Substitutions in a nanobody against a helical face of bacteriohemerythrin

An exposed leucine sits in the middle of this site on bacteriohemerythrin from Endozoicomonas ascidiicola. It belongs to a small nonpolar patch on a helical surface, bordered by glutamates, lysines and a pair of glutamines. All the structures and outcomes here were computed, and none was measured in an assay.

The target sequence was: MAHRYTEDQPKYADKPLYIVWTDKLCIGVNIIDEQHRGLVCIINTFYHDYEIGASISTLRATLKMLEEYAAIHFETEERILESINYPNLEEHKIKHAELLLKTQQMQNEVQVETDSWKIIPFLKRWWIEHIFEEDRQFEHVFK

The starting nanobody was: DVQLVESGGGLVQPGGSLRLSCAASESIFGVKSLAWYRQGPGEQRELVAVIFLNGRLVYADSVKGRFTISRDNAKNMVYLLMSNLRPEDTAVYYCNRGPQGPWGQGTQVTVSS

Predicted structure:
């Protein structure tokens, strides 16, 4: 009872999610929407771990998960778009490749804890903009 | 960090071919993705071709069917075989692992009109 006067604040303070999923993010294709939720889950996990001061190895592991899952998701999306002869498929594929390359490069930057703050704006700009802005361009094809 | 040095550029007539090489200073085994970029006169640098660790290839629409990217991990080399070259392919070509620097010196390809 040496610290009774410091009535407990919970050690964990529940923090808001970085990305809050809403139905406005849905494209209307079940597997694509499910995979977009998975990407948001991974991004929110990184943000949470960063905010609570998780180790550099934890942060790097989460970025690796993001890259690997994104590659799977992009391949699924590209196969679906190919099956319907989407006319802008090749442009869409190059945007996917650019994002994966940037993610690989960012993983090198997380090797030093003092640089991990750069990841947060990256996650917001590239991954959110891809899910919401780029993929919405083909939404009308499936509705 | 791995240094990448481009070579193989030159002056070529329209319809000609060149093979660009990218030599790594260290082993590139396990490097996930390698790419060729180019920057034409007065233009922004653009992604031309990507080869992923699993062998998957992606090309810019402007070069698809004419250019082929490949890698030889045993030799620490990445290649860009360019065929049916056009004046608009004139650029400095760069090899890199991502869209941000540092960039090498690049190798100049000039396609005379």
């Amino acid at each position: 009872m040496a610290h009774r006067y410091t009535e407990d604040q919970p050690k964990y303070a529940d923090k808001p999610l970085y990305i809050v999923w809403t139905d406005k993010l849905c494209i209307g294709v079940n597997i694509i929407d499910e995979q977009h939720r998975g990407l948001v889950c991974i991004i929110n996990t990184f943000y949470h771990d960063y905010e609570i001061g998780a180790s550099i190895s934890t942060l790097r592991a989460t970025l690796k998960m993001l890259e690997e899952y994104a590659a799977i998701h992009f391949e699924t999306e590209e196969r679906i778009l190919e099956s319907i002869n989407y006319p802008n498929l090749e442009e869409h594929k190059i945007k996917h490749a650019e994002l994966l390359l940037k993610t690989q490069q960012m993983q090198n930057e997380v090797q030093v804890e003092t640089d991990s703050w750069k990841i947060i704006p990256f996650l917001k700009r590239w991954w959110i903009e891809h899910i919401f802005e780029e993929d919405r361009q083909f939404e009308h094809v499936f509705k | 960090d791995v240094q990448l040095v481009e070579s193989g550029g030159g002056l070529v007539q329209p319809g000609g071919s060149l093979r660009l090489s990218c030599a790594a200073s260290e082993s590139i085994f396990g490097v996930k993705s390698l790419a060729w970029y180019r920057q034409g006169p007065g233009e922004q640098r653009e992604l031309v071709a990507v080869i992923f660790l699993n062998g998957r290839l992606v090309y810019a629409d402007s070069v698809k069917g004419r250019f082929t990217i490949s890698r030889d991990n045993a030799k620490n080399m990445v290649y860009l075989l360019m065929s049916n070259l056009r004046p608009e392919d004139t650029a400095v070509y760069y090899c890199n692992r991502g869209p941000q620097g540092p960039w090498g010196q690049g190798t100049q390809v000039t396609v005379s009109s």

Numbering runs sequentially along each chain and follows no antibody scheme. In the starting model the central leucine, target L101, was surrounded by binder A35, L47, V50 and P99. Binder K32, R56 and K64 formed salt bridges with target E67, E78 and E90 respectively, while the backbones of CDR1 and CDR3 hydrogen bonded to target Q104 and Q105.

The first mutant, R to N at position 56 in CDR2, was dropped because it was predicted to bind worse than the start. Arginine had paired with target E78, whereas asparagine found no lasting partner, and the backbone hydrogen bond from binder S33 to target Q104 also disappeared. A short, neutral amide probably lacked both the reach and the charge to engage this acidic edge.

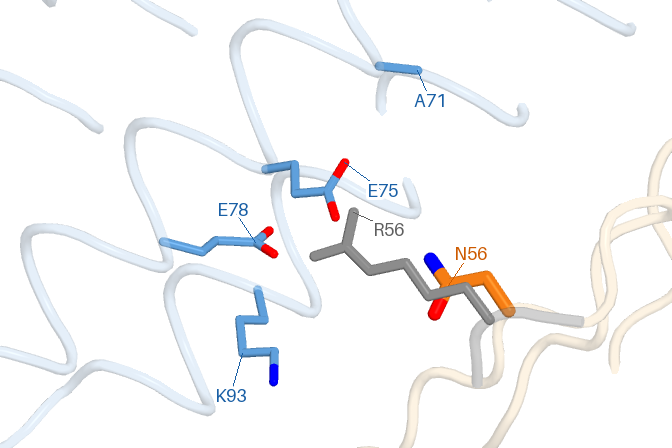
R to N at position 56 near target E75, E78 and K93, with the old side chain in gray, the new one in orange and target residues in blue. Throughout, dashed lines are the polar contacts of just the one model drawn; the discussion ignores those that don't recur across predictions.

The next mutant combined V to I at position 31, R to K at position 56 and Y to F at position 59, and the computed call was better. Lysine kept the salt bridge to target E78. Position 31 in CDR1 lost its faint contact with target Q104, and position 59 in CDR2 went on grazing target E90 and I94. Elsewhere, binder Q100 gained a hydrogen bond to target K102, and binder S33 lost its backbone bond to target Q104. These contacts did not clearly explain the gain or single out one substitution. All three were carried forward in the running best.

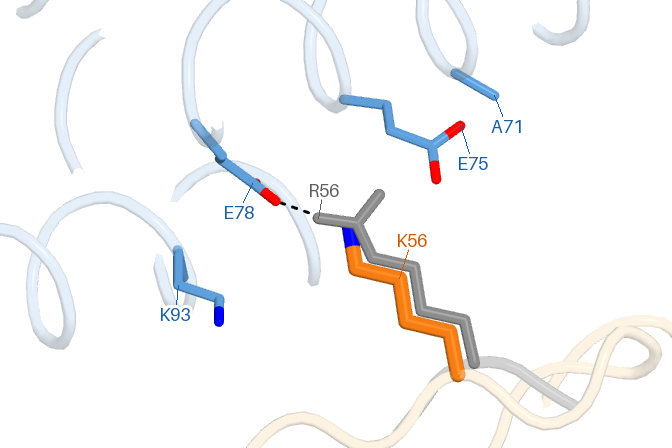
R to K at position 56, with target A71, E75, E78 and K93.

With S to L at position 33 in CDR1, predicted binding improved greatly. Serine had offered a hydrogen bond to target Q104. Leucine bonded to that glutamine through its backbone and also laid its side chain against target L100 and L101. Around it, binder K32 gained a salt bridge to target E68 and a backbone bond to Q104, and binder A35 settled against target L101, although binder K32, V50 and F52 each gave up a packing contact. Covering two exposed leucines with a nonpolar side chain, and so shielding them from water, was the likely benefit. This mutant became the running best.

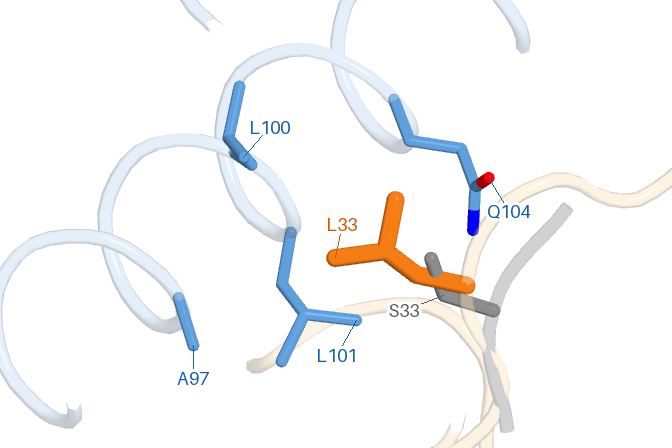
S to L at position 33, with target A97, L100, L101 and Q104.

The modelled verdict on G to K at position 98 in CDR3 was strongly detrimental. Glycine had only brushed target L101 and Q105, yet with lysine there the nanobody could not be placed reliably on the target. The loop may have needed a backbone shape that glycine adopts easily, or there may have been no room for a long side chain. Glycine stayed.

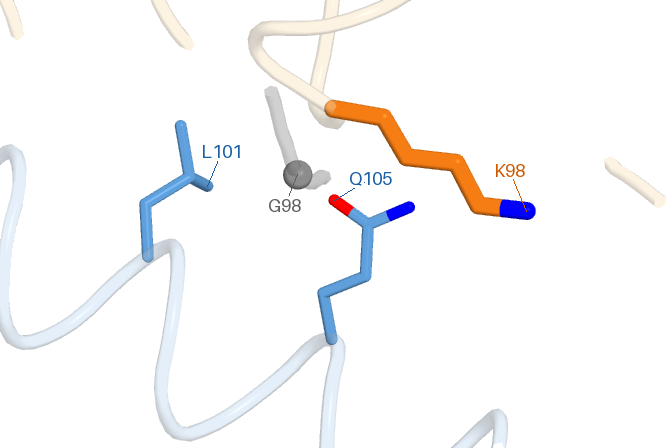
G to K at position 98, with target L101 and Q105.

According to the prediction, L to R at position 33 made the binder far worse at holding the target. Leucine had covered target L100 and L101, and the arginine mutant gave no trustworthy binding arrangement. A charged guanidinium group is costly to pull out of water, and those two leucines presumably offered little in return. The running best kept its leucine.

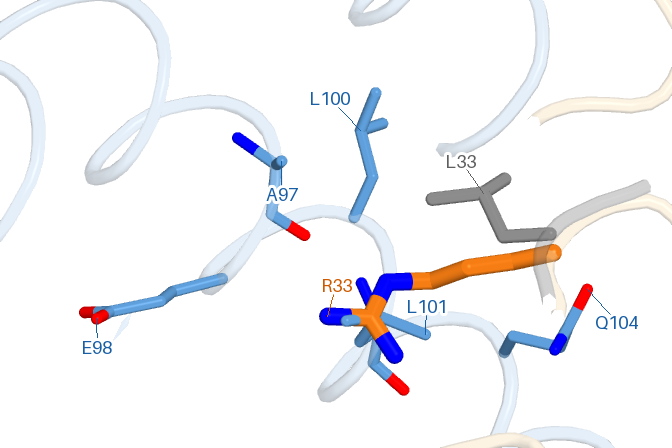
L to R at position 33, overlaid on the earlier design's pose, with target L100, L101 and Q104.

For predicted binding, P to R at position 99 in CDR3 was very harmful, and it was discarded. Proline had nestled against target L101, K102 and Q105, while arginine kept only a glancing contact with Q105. The compact ring probably supplied both a close fit and a stiffer loop. A positive charge beside target K102 may have added to the cost.

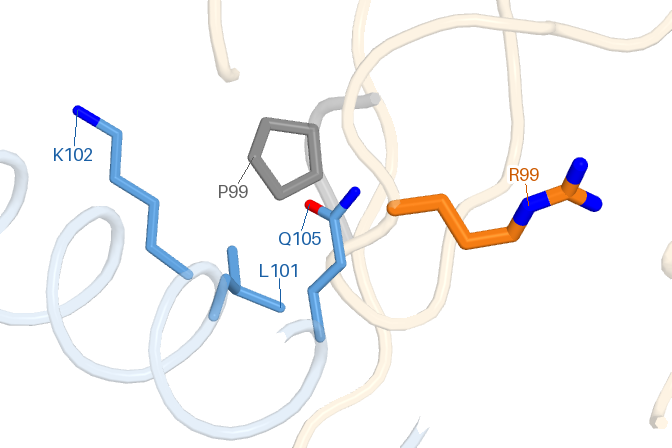
P to R at position 99, with target L101, K102 and Q105.

The mutant with L to Y at position 33, K to R at position 56 and R to T at position 97 brought no real gain or loss in predicted binding. Tyrosine preserved the contacts of leucine, added packing against target E67 and Q104, and hydrogen bonded to E67. In the running best, binder K56 bridged both target E75 and E78, and arginine retained only the E78 bridge. Position 97 in CDR3 bonded to target Q104 through its backbone with either side chain. A large aromatic residue thus seemed acceptable at position 33, though gains and losses could have cancelled. None of the three was carried forward.

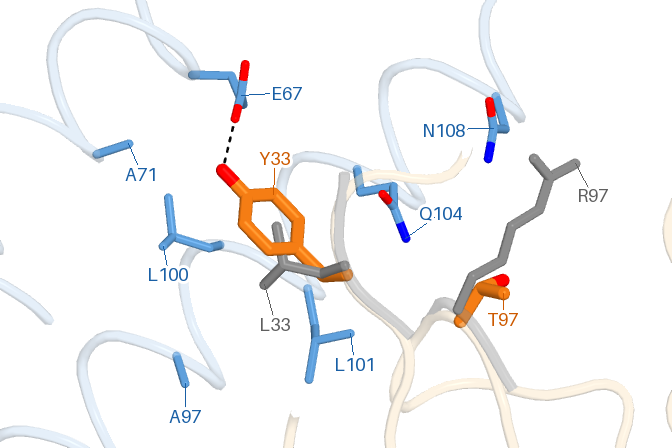
L to Y at position 33 and R to T at position 97, with target E67, L100, L101, Q104 and N108.

For L to T at position 33, the computed call was worse. Threonine kept the backbone bond to target Q104 and the contact with L101, but it no longer reached L100. Binder F52 regained its contact with target A97, which did not make up the difference. The smaller, more polar side chain apparently covered too little of the patch, so leucine remained.

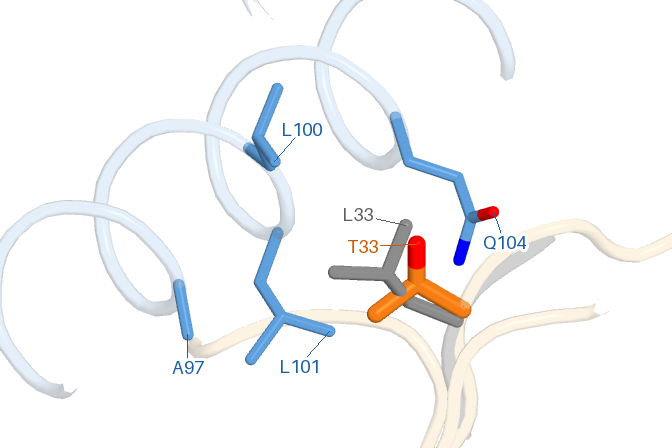
L to T at position 33, with target A97, L100, L101 and Q104.

With F to N at position 52, F to G at position 59 and G to D at position 101, expected binding worsened sharply. Beforehand, binder F52 had rested on target L100, binder F59 had skimmed target I94, and the backbone of binder G101 had bonded to target Q105. The mutant yielded no dependable complex and was set aside. Removing two aromatic rings from CDR2 or adding a charge to CDR3 could each have hurt, and their effects could not be separated.

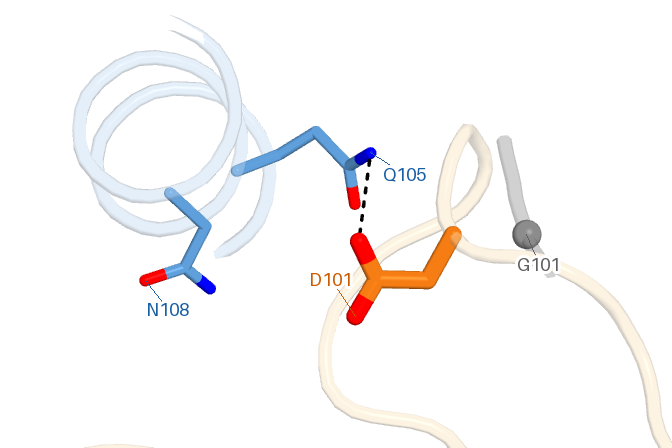
G to D at position 101, with target Q105 and N108.

The modelled verdict on F to Y at position 59, a return to the starting residue, was inconsequential. Phenylalanine lightly touched target I94, and tyrosine lightly touched both I94 and E90. The hydroxyl seemed to matter little at this fringe position, which suggested that its earlier removal had contributed little. The running best retained phenylalanine.

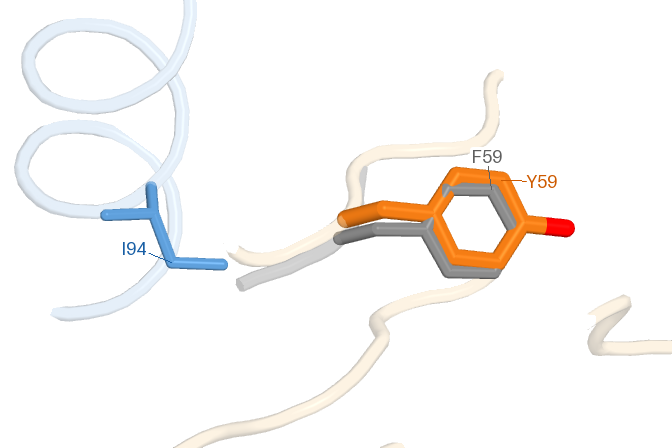
F to Y at position 59, with target I94.

According to the prediction, combining V to Y at position 50, G to L at position 98 and Q to T at position 100 left the binder much worse at holding the target. Binder V50 had sat against target A97, binder G98 had lain near target L101 and Q105, and binder Q100 had made a backbone bond to Q105. The mutant's placement was too uncertain to read contacts from. Crowding by tyrosine or leucine was plausible, but no single substitution could be blamed, and all were dropped.

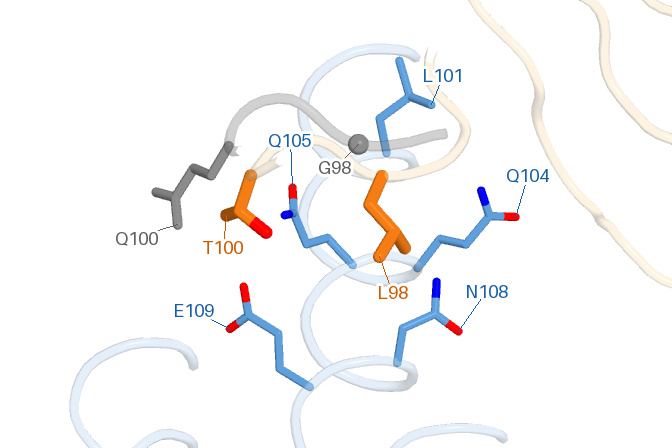
Q to T at position 100 and G to L at position 98, overlaid on the earlier design's pose, with target L101, Q104, Q105, N108 and E109.

For predicted binding, K to H at position 56 was harmful. Lysine had lain along target E75 and formed salt bridges with both E75 and E78, while histidine made no consistent contact. Histidine is shorter and mostly uncharged at neutral pH. Together with the asparagine result, this pointed to a need for a long, positive side chain, and lysine was kept.

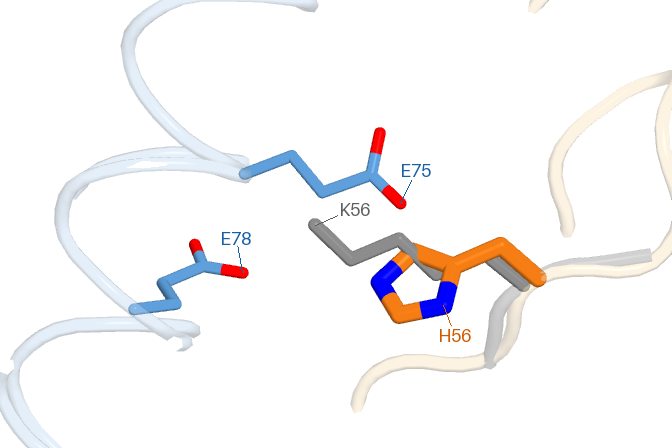
K to H at position 56, with target E75 and E78.

The mutant with G to N at position 101 in CDR3 was predicted to bind worse and was dropped. Glycine's backbone bond to target Q105 gave way to a marginal contact. Its neighbours suffered too, as binder P99 stopped packing against Q105 and binder Q100 lost its own backbone bond to it. Adding a side chain probably shifted this stretch of loop away from the glutamine.

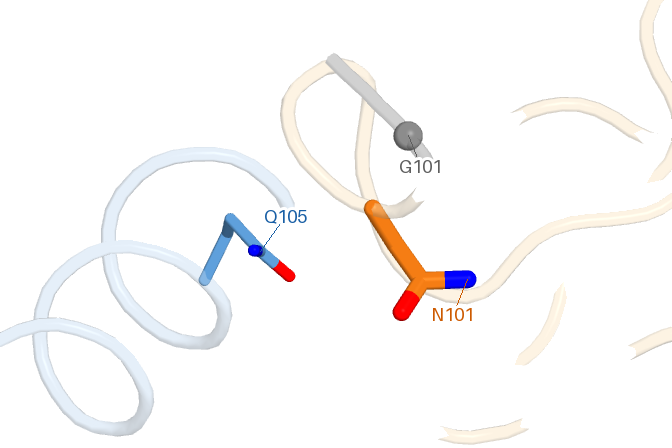
G to N at position 101, with target Q105.

For G to W at position 98, the computed call was far worse. Where glycine had fitted beside target L101 and Q105, tryptophan left the nanobody without a credible docked position. Lysine and tryptophan differ greatly in chemistry, so their shared result suggested a problem of space or backbone geometry. The running best was unchanged.

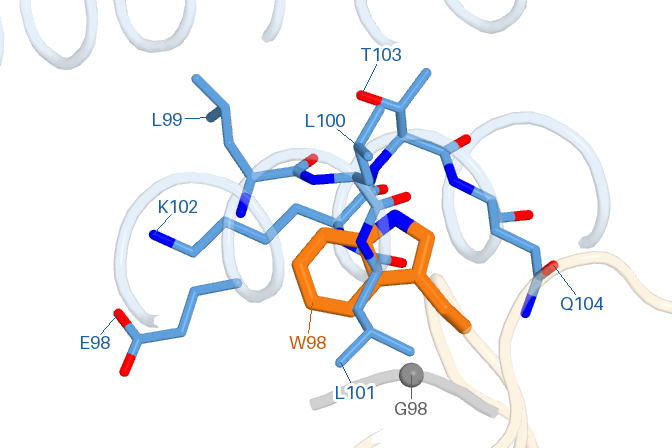
G to W at position 98, overlaid on the earlier design's pose, with target residues E98 through Q104.

With F to L at position 52 in CDR2, modelled binding worsened. The phenyl ring had pressed against target L100, which leucine scarcely reached, and new packing between binder L33 and target Q104 did not compensate. Being nonpolar was apparently not enough here, and the ring's length or broad face probably mattered. Phenylalanine stayed.

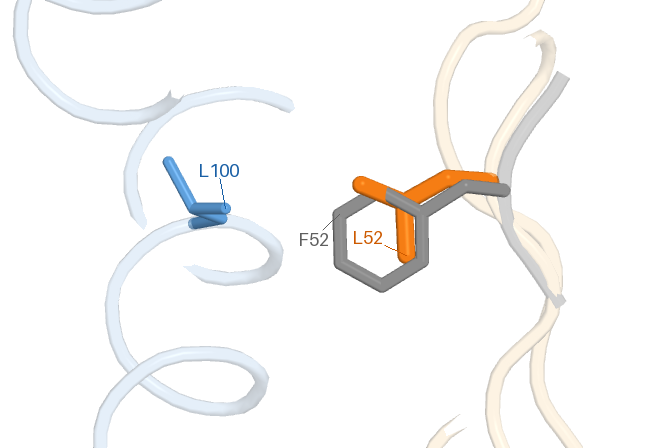
F to L at position 52, with target L100.

The predicted verdict on I to V at position 31, L to I at position 33 and Q to E at position 100, taken together, was inconsequential. Position 31 only grazed target Q104 either way. Isoleucine at position 33 still covered target L100 and L101, and it packed against Q104 while keeping the backbone bond. Glutamate at position 100 likewise kept the backbone bond to target Q105 and added packing there, while binder V58 lost contact with target A97. The main interactions survived, which fitted the level outcome, and the running best stood.

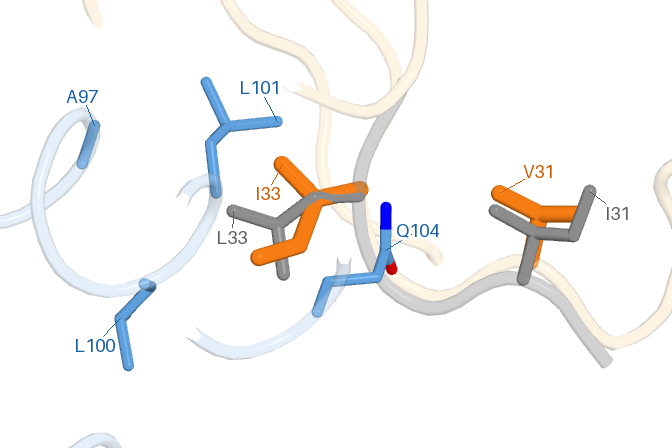
L to I at position 33 and I to V at position 31, with target A97, L100, L101 and Q104.

The best design overall carried V to I at position 31, S to L at position 33, R to K at position 56 and Y to F at position 59. It was predicted to bind far better than the start, and its interface was modelled with confidence.

Its sequence was: DVQLVESGGGLVQPGGSLRLSCAASESIFGIKLLAWYRQGPGEQRELVAVIFLNGKLVFADSVKGRFTISRDNAKNMVYLLMSNLRPEDTAVYYCNRGPQGPWGQGTQVTVSS

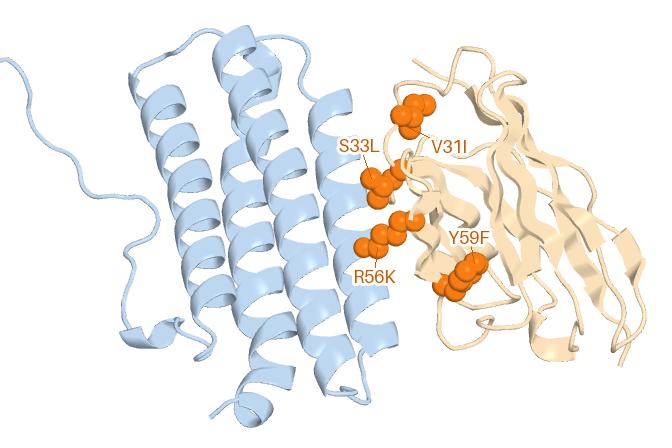
The whole final complex, with the target in pale blue, the binder in pale orange and the side chains that differ from the start as orange spheres.

Above all, the predictions favored nonpolar cover over target L100 and L101. Leucine at binder position 33 gave the one large gain traceable to a single substitution. Isoleucine and tyrosine were tolerated there alongside other changes, while serine, threonine and arginine did worse. Binder F52 and P99 were preferred over their replacements on the same patch. Binder A35, L47, V50 and V58 completed the packing, though none was tested alone.

At the acidic rim, the predictions favored lysine or arginine at binder position 56, within reach of target E78, over asparagine or histidine. Binder K32 and K64 supplied further salt bridges to target E68 and E90. Target Q104 and Q105 were held by the binder's backbone at positions 32, 33, 97, 100 and 101, so loop shape seemed to matter most there. The models favored keeping binder G98, P99 and G101 and avoiding added bulk or charge at those positions, while the peripheral positions 31 and 59 appeared to accept conservative substitutions.